# A nanobody meets a BrnT toxin, one mutation at a time

The target is a BrnT family toxin from the Terrabacteria group, possibly a single domain of the protein. The site has two neighboring parts: a largely helical stretch from Glu11 to Glu25, including Ala17 and His19, and a loop region from Glu54 to Arg57. The binder is a 117-residue nanobody.

Target sequence: MEFDWDDANTEHIARHAVHPEEAEEAVTDPDRVGAPAYHAQNGERRQAITGQTEDGRLLTVILTRRDDLLRVITARDASESERRAYRR

Starting nanobody: QVQLQESGGGLVQPGGSLRLSCAASGFTSSIASMRWYRQAPGEEREFVAFIRLKSGSINYADSVKGRFTISRDNGKNTLYLQMNSLKPEDTAVYFCVANRPGEPLSWGQGTQVTVSS

This is the structural model for those sequences.
Amino acid sequence: MEFDWDDANTEHIARHAVHPEEAEEAVTDPDRVGAPAYHAQNGERRQAITGQTEDGRLLTVILTRRDDLLRVITARDASESERRAYRR
Amino acid sequence: QVQLQESGGGLVQPGGSLRLSCAASGFTSSIASMRWYRQAPGEEREFVAFIRLKSGSINYADSVKGRFTISRDNGKNTLYLQMNSLKPEDTAVYFCVANRPGEPLSWGQGTQVTVSS
């Protein structure tokens, strides 16, 4: 599983104090929970994943697939409902 | 509760150095990682450096690699950022941030660094 990082998405998730390494850990968490995929306004297919980082931080990561890479659109701390879904 | 207190900011000329400190107090034994972020007026918050306390794994923003060094005092809950070869674009408020598993991030109040002739 390989990720598509550039300055744009790296800087975007810094707004939530999320490092790219943390987003990757959450997405690859064996216990991650996903929401059904949806389409953004521009037609791009997106999926939300809630998972835990190595340090026990729960993140929700919004992804899209571009070619053979996963691109993180945003990543933030999980909401209370997302945390409950993860811990079930 | 974890309280974070930054210090060491100030005014420095280009090419100079500063060492920032972040003292953590309270329930510090559960801190899993610490990091530095900065924000200049009118700009978005920017990643600077990140250290995982258990593994010692360290990450830097490309803009500071080779100039800044994150470290911590072994056996104490103090995080440092050594800033060398400072440039005007490093001017910002620098925030210390701590992650405790299962808790919201803890943020310091920030310390001002100004790089100017």
């Amino acid at each position: 599983m390989e990720f598509d990082w550039d300055d744009a998405n790296t800087e975007h998730i810094a707004r939530h104090a999320v490092h790219p390494e943390e987003a990757e850990e959450a997405v690859t968490d064996p216990d991650r929970v996903g929401a059904p995929a949806y389409h953004a306004q521009n037609g791009e297919r997106r999926q939300a994943i809630t998972g835990q980082t190595e340090d026990g931080r729960l993140l929700t990561v919004i992804l899209t697939r571009r070619d053979d890479l996963l691109r993180v659109i945003t990543a933030r701390d999980a909401s209370e409902s997302e945390r409950r879904a993860y811990r079930r | 509760q974890v309280q974070l207190q930054e210090s060491g900011g100030g005014l420095v000329q280009p090419g100079g150095s500063l060492r920032l400190s972040c003292a953590a107090s309270g329930f510090t034994s559960s801190i899993a990682s610490m990091r530095w972020y900065r924000q200049a007026p009118g700009e978005e918050r920017e990643f600077v450096a990140f250290i995982r306390l258990k593994s010692g794994s360290i990450n830097y923003a490309d803009s500071v690699k080779g100039r800044f060094t994150i470290s911590r005092d072994n056996g104490k809950n103090t995080l440092y950022l050594q800033m060398n070869s400072l440039k005007p674009e490093d001017t910002a408020v620098y925030f210390c941030v701590a992650n405790r598993p299962g808790e919201p991030l803890s943020w310091g109040q920030g310390t001002q660094v100004t790089v100017s002739s």

Residues are numbered sequentially along each chain, without an antibody numbering scheme. Nothing here comes from an experiment: all structures and effects on binding are computed. Each trial mutates the working design, meaning the best one so far, and is compared with it.

## CDR2 and CDR1 around the acidic patch

Trial 1. Does R52G, in CDR2, make the nanobody a weaker binder?

Prediction: Yes, much weaker. The binder's Arg52 forms salt bridges with the target's Glu21, Glu25, Glu54 and Asp55, and rests against the last two. With glycine, no reliable binding arrangement emerges. A long, positive side chain probably matters here because it can reach acids in both parts of the site.

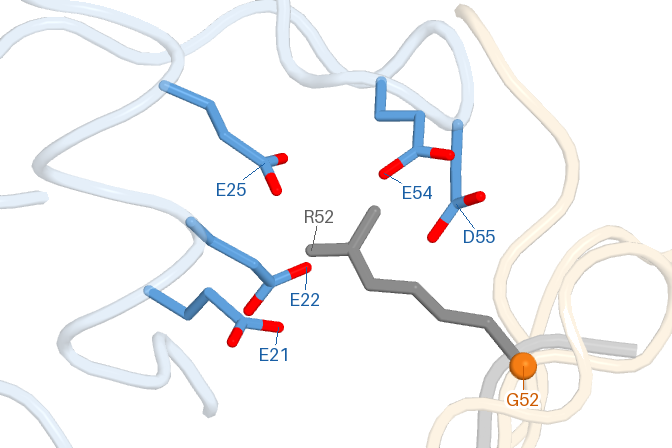
R52G laid onto the earlier design's pose near Glu21, Glu22, Glu25, Glu54 and Asp55, with the old side chain gray, the new one orange and target residues blue. The close-ups each come from a single predicted structure, whose polar contacts are dashed; the discussion ignores those that don't recur across predictions.

Trial 2. True or false: S29D, in CDR1, weakens binding.

Prediction: False; binding barely shifts. Neither serine nor aspartate keeps up any contact with the target, so the added charge seems too remote to matter. Ser29 stays.

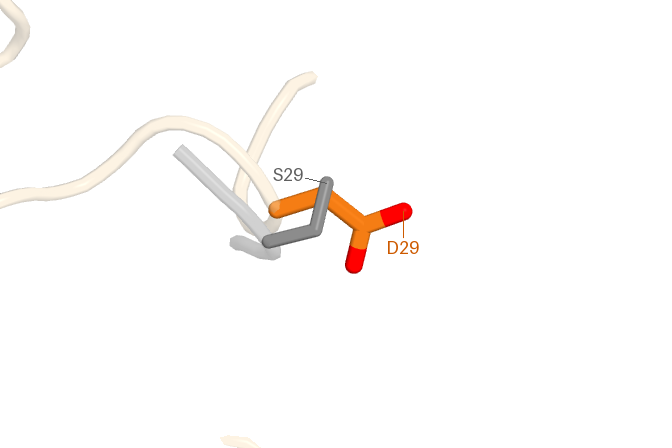
S29D, with no target residue close enough to draw.

Trial 3. Is the S33E variant, also in CDR1, expected to bind more strongly?

Prediction: No, far more weakly. The binder's Ser33 just grazes the target's Asp55, and with glutamate the complex can no longer be placed with confidence. The likely trouble is a larger, negative side chain beside an acid.

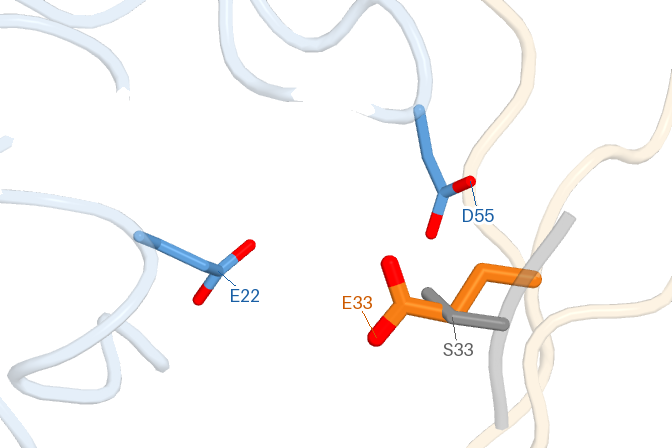
S33E near the target's Glu22 and Asp55.

## The CDR3 loop and the CDR2 strand

Trial 4. Does P101R, in CDR3, help or hurt?

Prediction: Neither. The binder's Pro101 lightly brushes the target's Asp55 and Gly56. Arginine brushes these and Glu54 but forms no salt bridge, while the binder's Arg52 loses its bridge to Glu21. Positive charge near acids apparently earns little without a real pairing. Proline stays.

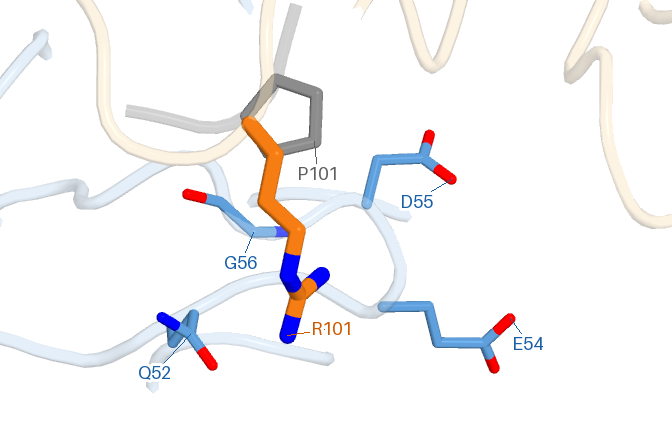
P101R near the target's Gln52, Glu54, Asp55 and Gly56.

Trial 5. What is the net effect of P101Y?

Prediction: A net loss in binding. Tyrosine makes fuller contact than proline, lying against the target's Asp55 and Gly56 and hydrogen bonding to Gln52. But the binder's Phe50 loses contact with His19, and its Gly102 loses a backbone hydrogen bond to Gly56. Those losses may outweigh the local gains.

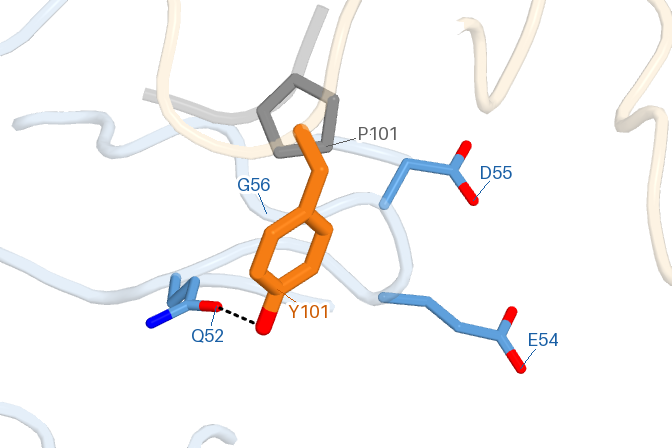
P101Y near the target's Gln52, Glu54, Asp55 and Gly56.

Trial 6. Would F50S, in CDR2, make this a weaker binder?

Prediction: Yes, by a wide margin. The binder's Phe50 lies against the target's His19 and Glu22, and the serine variant has no dependable docked position. A small hydroxyl side chain presumably cannot replace the broad surface of the ring.

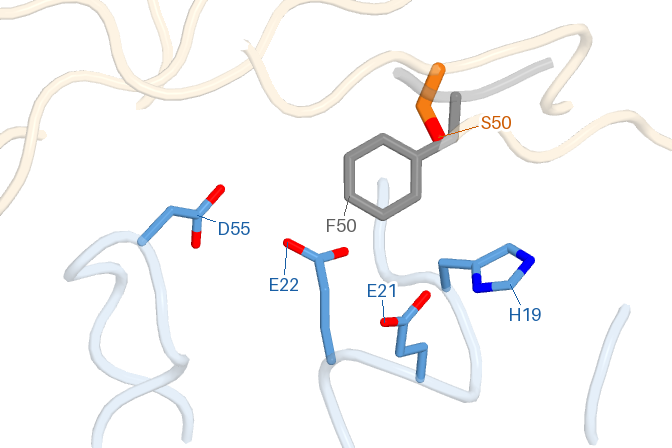
F50S near the target's His19, Glu21, Glu22 and Asp55.

Trial 7. True or false: N99L, in CDR3, weakens binding.

Prediction: False; binding gets stronger. The binder's Asn99 hydrogen bonds to the backbone of the target's Asp55. Leucine gives that up and nestles against Asp55 and Arg57. Charged residues have nonpolar carbons too, and covering them may be worth more than the hydrogen bond. N99L joins the working design.

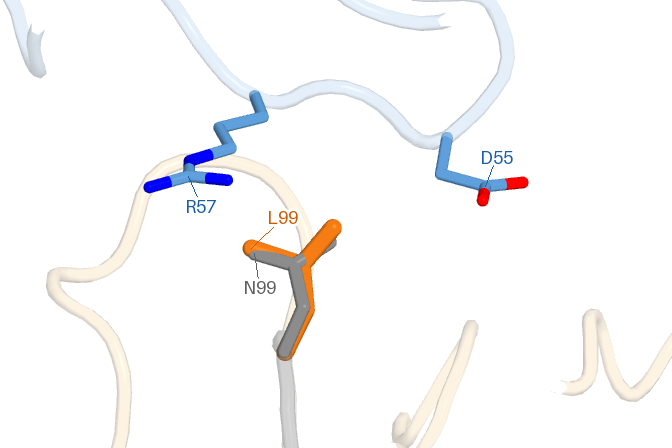
N99L near the target's Asp55 and Arg57.

Trial 8. With Leu99 in place, is the P101Y variant expected to bind more strongly?

Prediction: No, far more weakly. The binder's Pro101 now sits snugly against the target's Gly56, and tyrosine leaves the binding arrangement uncertain. The penalty exceeds that in trial 5, perhaps because proline now has a closer fit to lose.

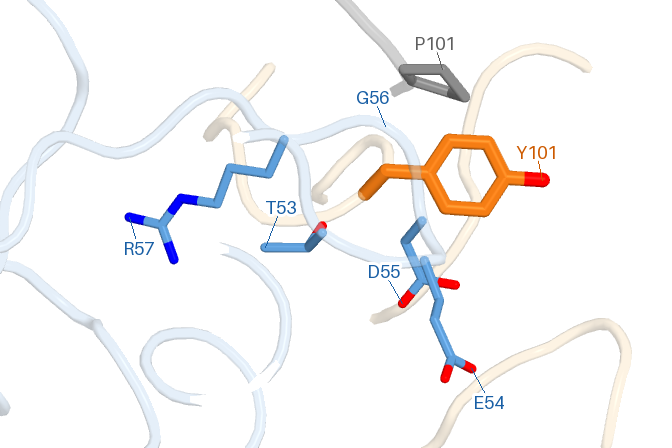
P101Y laid onto the earlier design's pose near the target's Thr53, Glu54, Asp55, Gly56 and Arg57.

Trial 9. Does P101T help or hurt?

Prediction: It hurts badly. Threonine loses proline's contact with the target's Gly56 and only skims Asp55, so bulk alone cannot explain this position. Proline's shape and rigidity may suit the loop, although arginine was tolerated before Leu99 arrived.

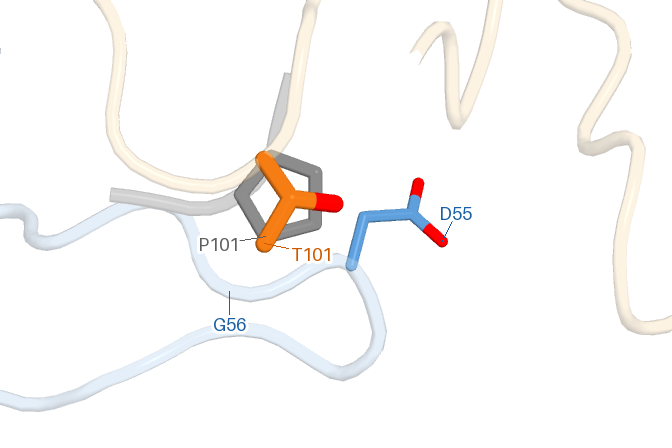
P101T near the target's Asp55 and Gly56.

Trial 10. What does F50V do to binding overall?

Prediction: It causes a large loss. Valine has no lasting hold on the target's His19 or Glu22, which phenylalanine covers. The binder's Ser33 and Arg35 gain contacts with Asp55, but Arg35 loses its hydrogen bond to Ala17, Tyr37 leaves Ala14, and Arg52 loses its salt bridge to Asp55. Taken with F50S, this suggests the position needs the ring's reach as well as its nonpolar character.

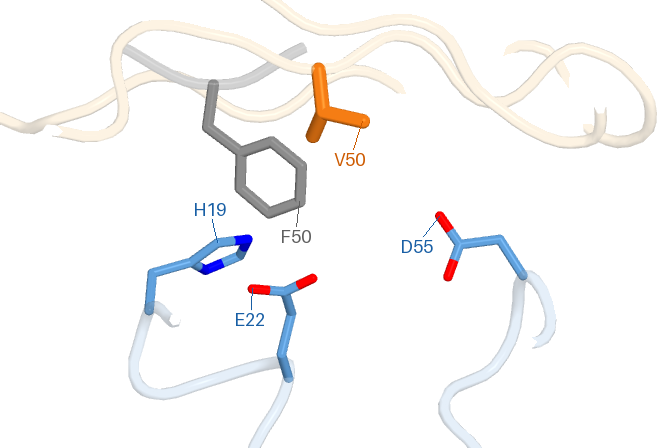
F50V near the target's His19, Glu22 and Asp55.

Trial 11. Does G102V, in CDR3, leave the nanobody a weaker binder?

Prediction: Yes, much weaker. The backbone of the binder's Gly102 hydrogen bonds to that of the target's Gly56. Valine makes only glancing contact with Gly56 and Arg87, and the binder's Phe50 slips off Glu22. A side chain that branches right beside the backbone may distort this close approach.

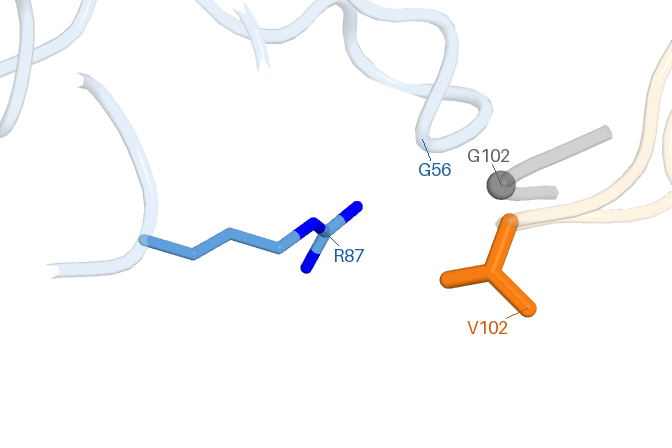
G102V near the target's Gly56 and Arg87.

Trial 12. True or false: L99H weakens binding.

Prediction: True, and greatly. Histidine lies against the target's Asp55 and Arg57 just as leucine does, so its own contacts don't explain the drop. The binder's Gly102 does lose its backbone bond to Gly56, suggesting that the flat, polar ring fits the loop less well. Leu99 stays.

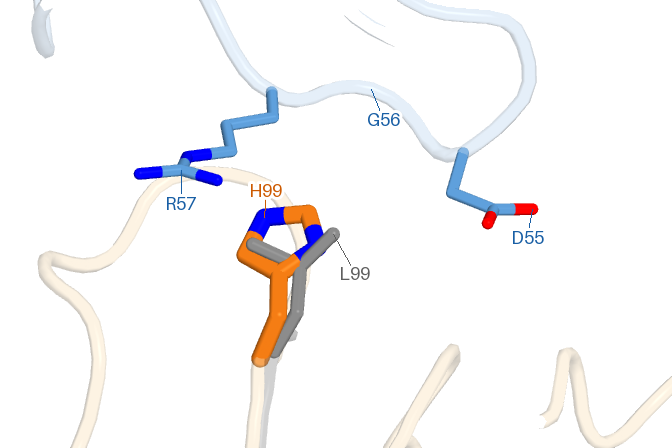
L99H near the target's Asp55, Gly56 and Arg57.

## Around the target's His19 and Glu22

Trial 13. Is the N59Y variant, in CDR2, expected to bind more strongly?

Prediction: Yes, more strongly. The binder's Asn59 touches the target's His19 and hydrogen bonds to Glu21, whereas tyrosine lies against both. The broader ring surface seems to repay the loss of that hydrogen bond and of the salt bridge between the binder's Arg52 and Glu21. N59Y is carried forward.

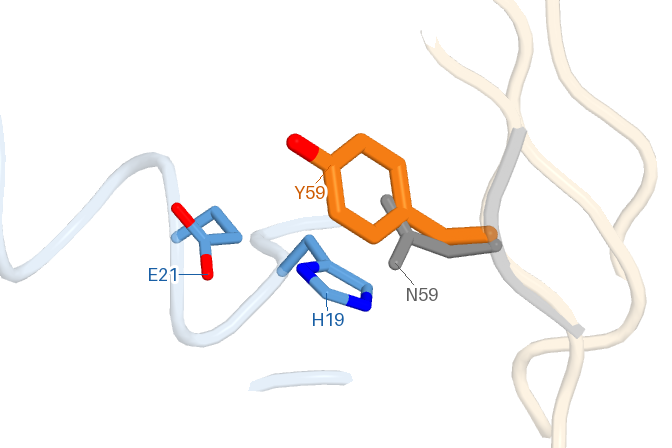
N59Y near the target's His19 and Glu21.

Trial 14. Does R35K, in CDR1, help or hurt?

Prediction: It helps. Like arginine, lysine hydrogen bonds to the backbone of the target's Ala17, forms a salt bridge with Glu22 and sits near the similarly charged Arg57. What is new is a hydrogen bond from the binder's Ser33 to Asp55. The slimmer lysine may let its neighbors settle closer, and R35K enters the working design.

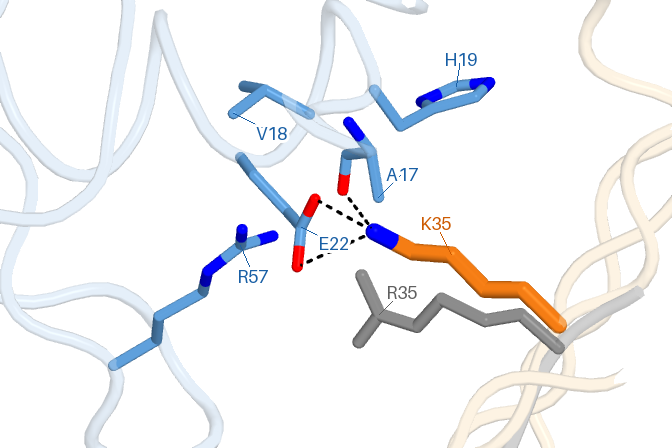
R35K near the target's Ala17, Val18, His19, Glu22 and Arg57.

## Along the CDR loops

Trial 15. What is the net effect of S29D on this updated design?

Prediction: No net effect. As in trial 2, neither residue has a stable contact with the target, so this position appears to lie outside the interface. Ser29 is retained.

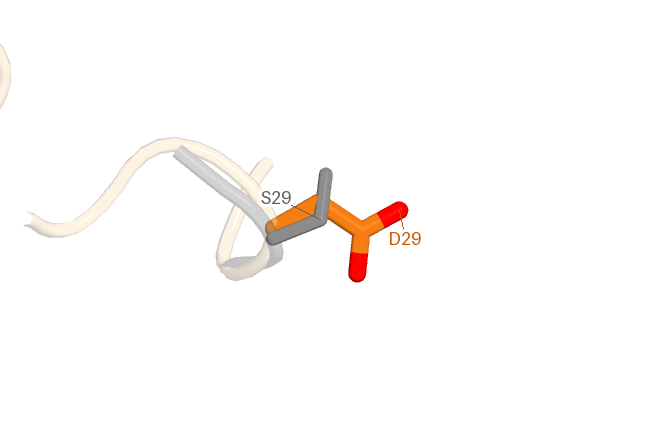
S29D, with no target residue near enough to be shown.

Trial 16. Would Y59F make the nanobody a weaker binder?

Prediction: No, just equivalent. Phenylalanine covers the target's His19 and Glu21 as tyrosine does. This suggests that the gain in trial 13 comes from the ring, with little owed to the hydroxyl. Tyr59 stays.

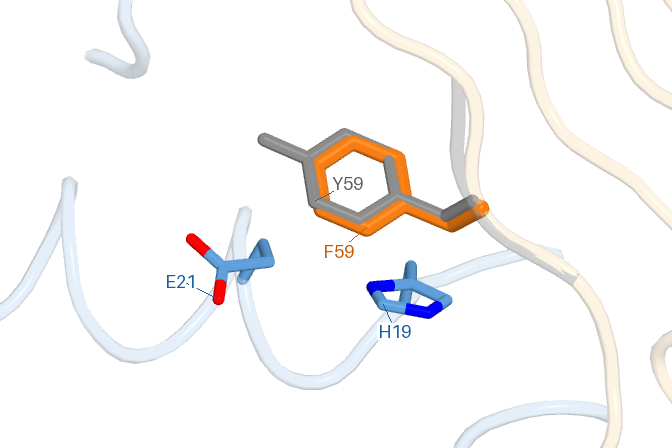
Y59F near the target's His19 and Glu21.

Trial 17. True or false: G102Q weakens binding.

Prediction: False; binding hardly changes. In this working design, the binder's Gly102 only grazes the target's Gly56. Glutamine restores the backbone hydrogen bond and adds one to Gln52, but the binder's Pro101 loses its fit against Gly56, so the effects may cancel. Unlike valine, glutamine is unbranched next to the backbone, which could explain why it is tolerated, though the two were tried in different designs. Gly102 stays.

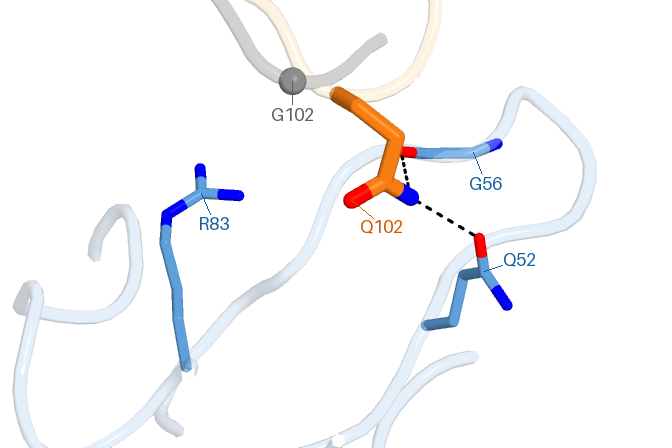
G102Q near the target's Gln52, Gly56 and Arg83.

## The whole interface

The best design carries R35K, N59Y and N99L. It is predicted to bind far more strongly than the starting nanobody, and its interface is modelled with confidence.

Final nanobody: QVQLQESGGGLVQPGGSLRLSCAASGFTSSIASMKWYRQAPGEEREFVAFIRLKSGSIYYADSVKGRFTISRDNGKNTLYLQMNSLKPEDTAVYFCVALRPGEPLSWGQGTQVTVSS

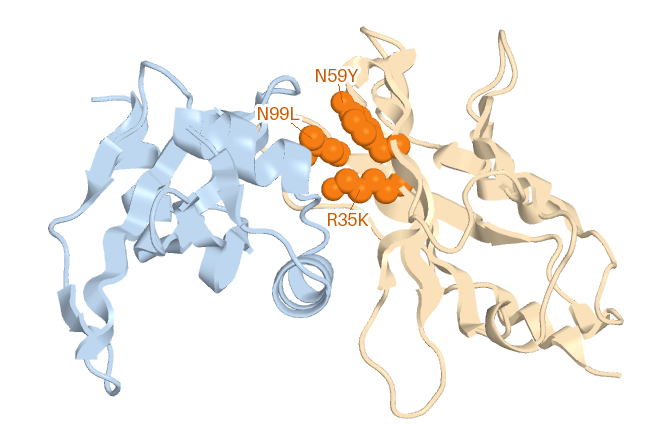
The final complex, with the target pale blue, the binder pale orange and the side chains that differ from the start as orange spheres.

## What this target wants from a binder

The predictions favor positive side chains that pair directly with the target's acids. The binder's Arg52 bridges Glu25, Glu54 and Asp55, while position 35, where lysine is preferred to arginine, holds Glu22 and the backbone of Ala17. Nearby, the small Ser33 hydrogen bonds to Asp55.

Around the target's His19, they favor aromatic rings: phenylalanine at binder position 50, and tyrosine or phenylalanine at 59. The framework contributes too, though it was never mutated, with Phe47 against His19, Tyr37 and Trp107 against Ala17, and Arg45 bonded to the backbone of Arg15.

At the target's Gly56 and Arg57, they favor a close, nonpolar fit from CDR3, with Leu99 and Leu105 against Arg57 and Pro101 against Gly56. Glycine or glutamine serves at binder position 102.

The changes to avoid, on these predictions, are glycine at binder position 52, glutamate at 33, small side chains at 50, histidine at 99, tyrosine or threonine at 101, and valine at 102. Extra hydrogen bonds are no guarantee of better predicted binding, especially when neighboring residues lose their fit.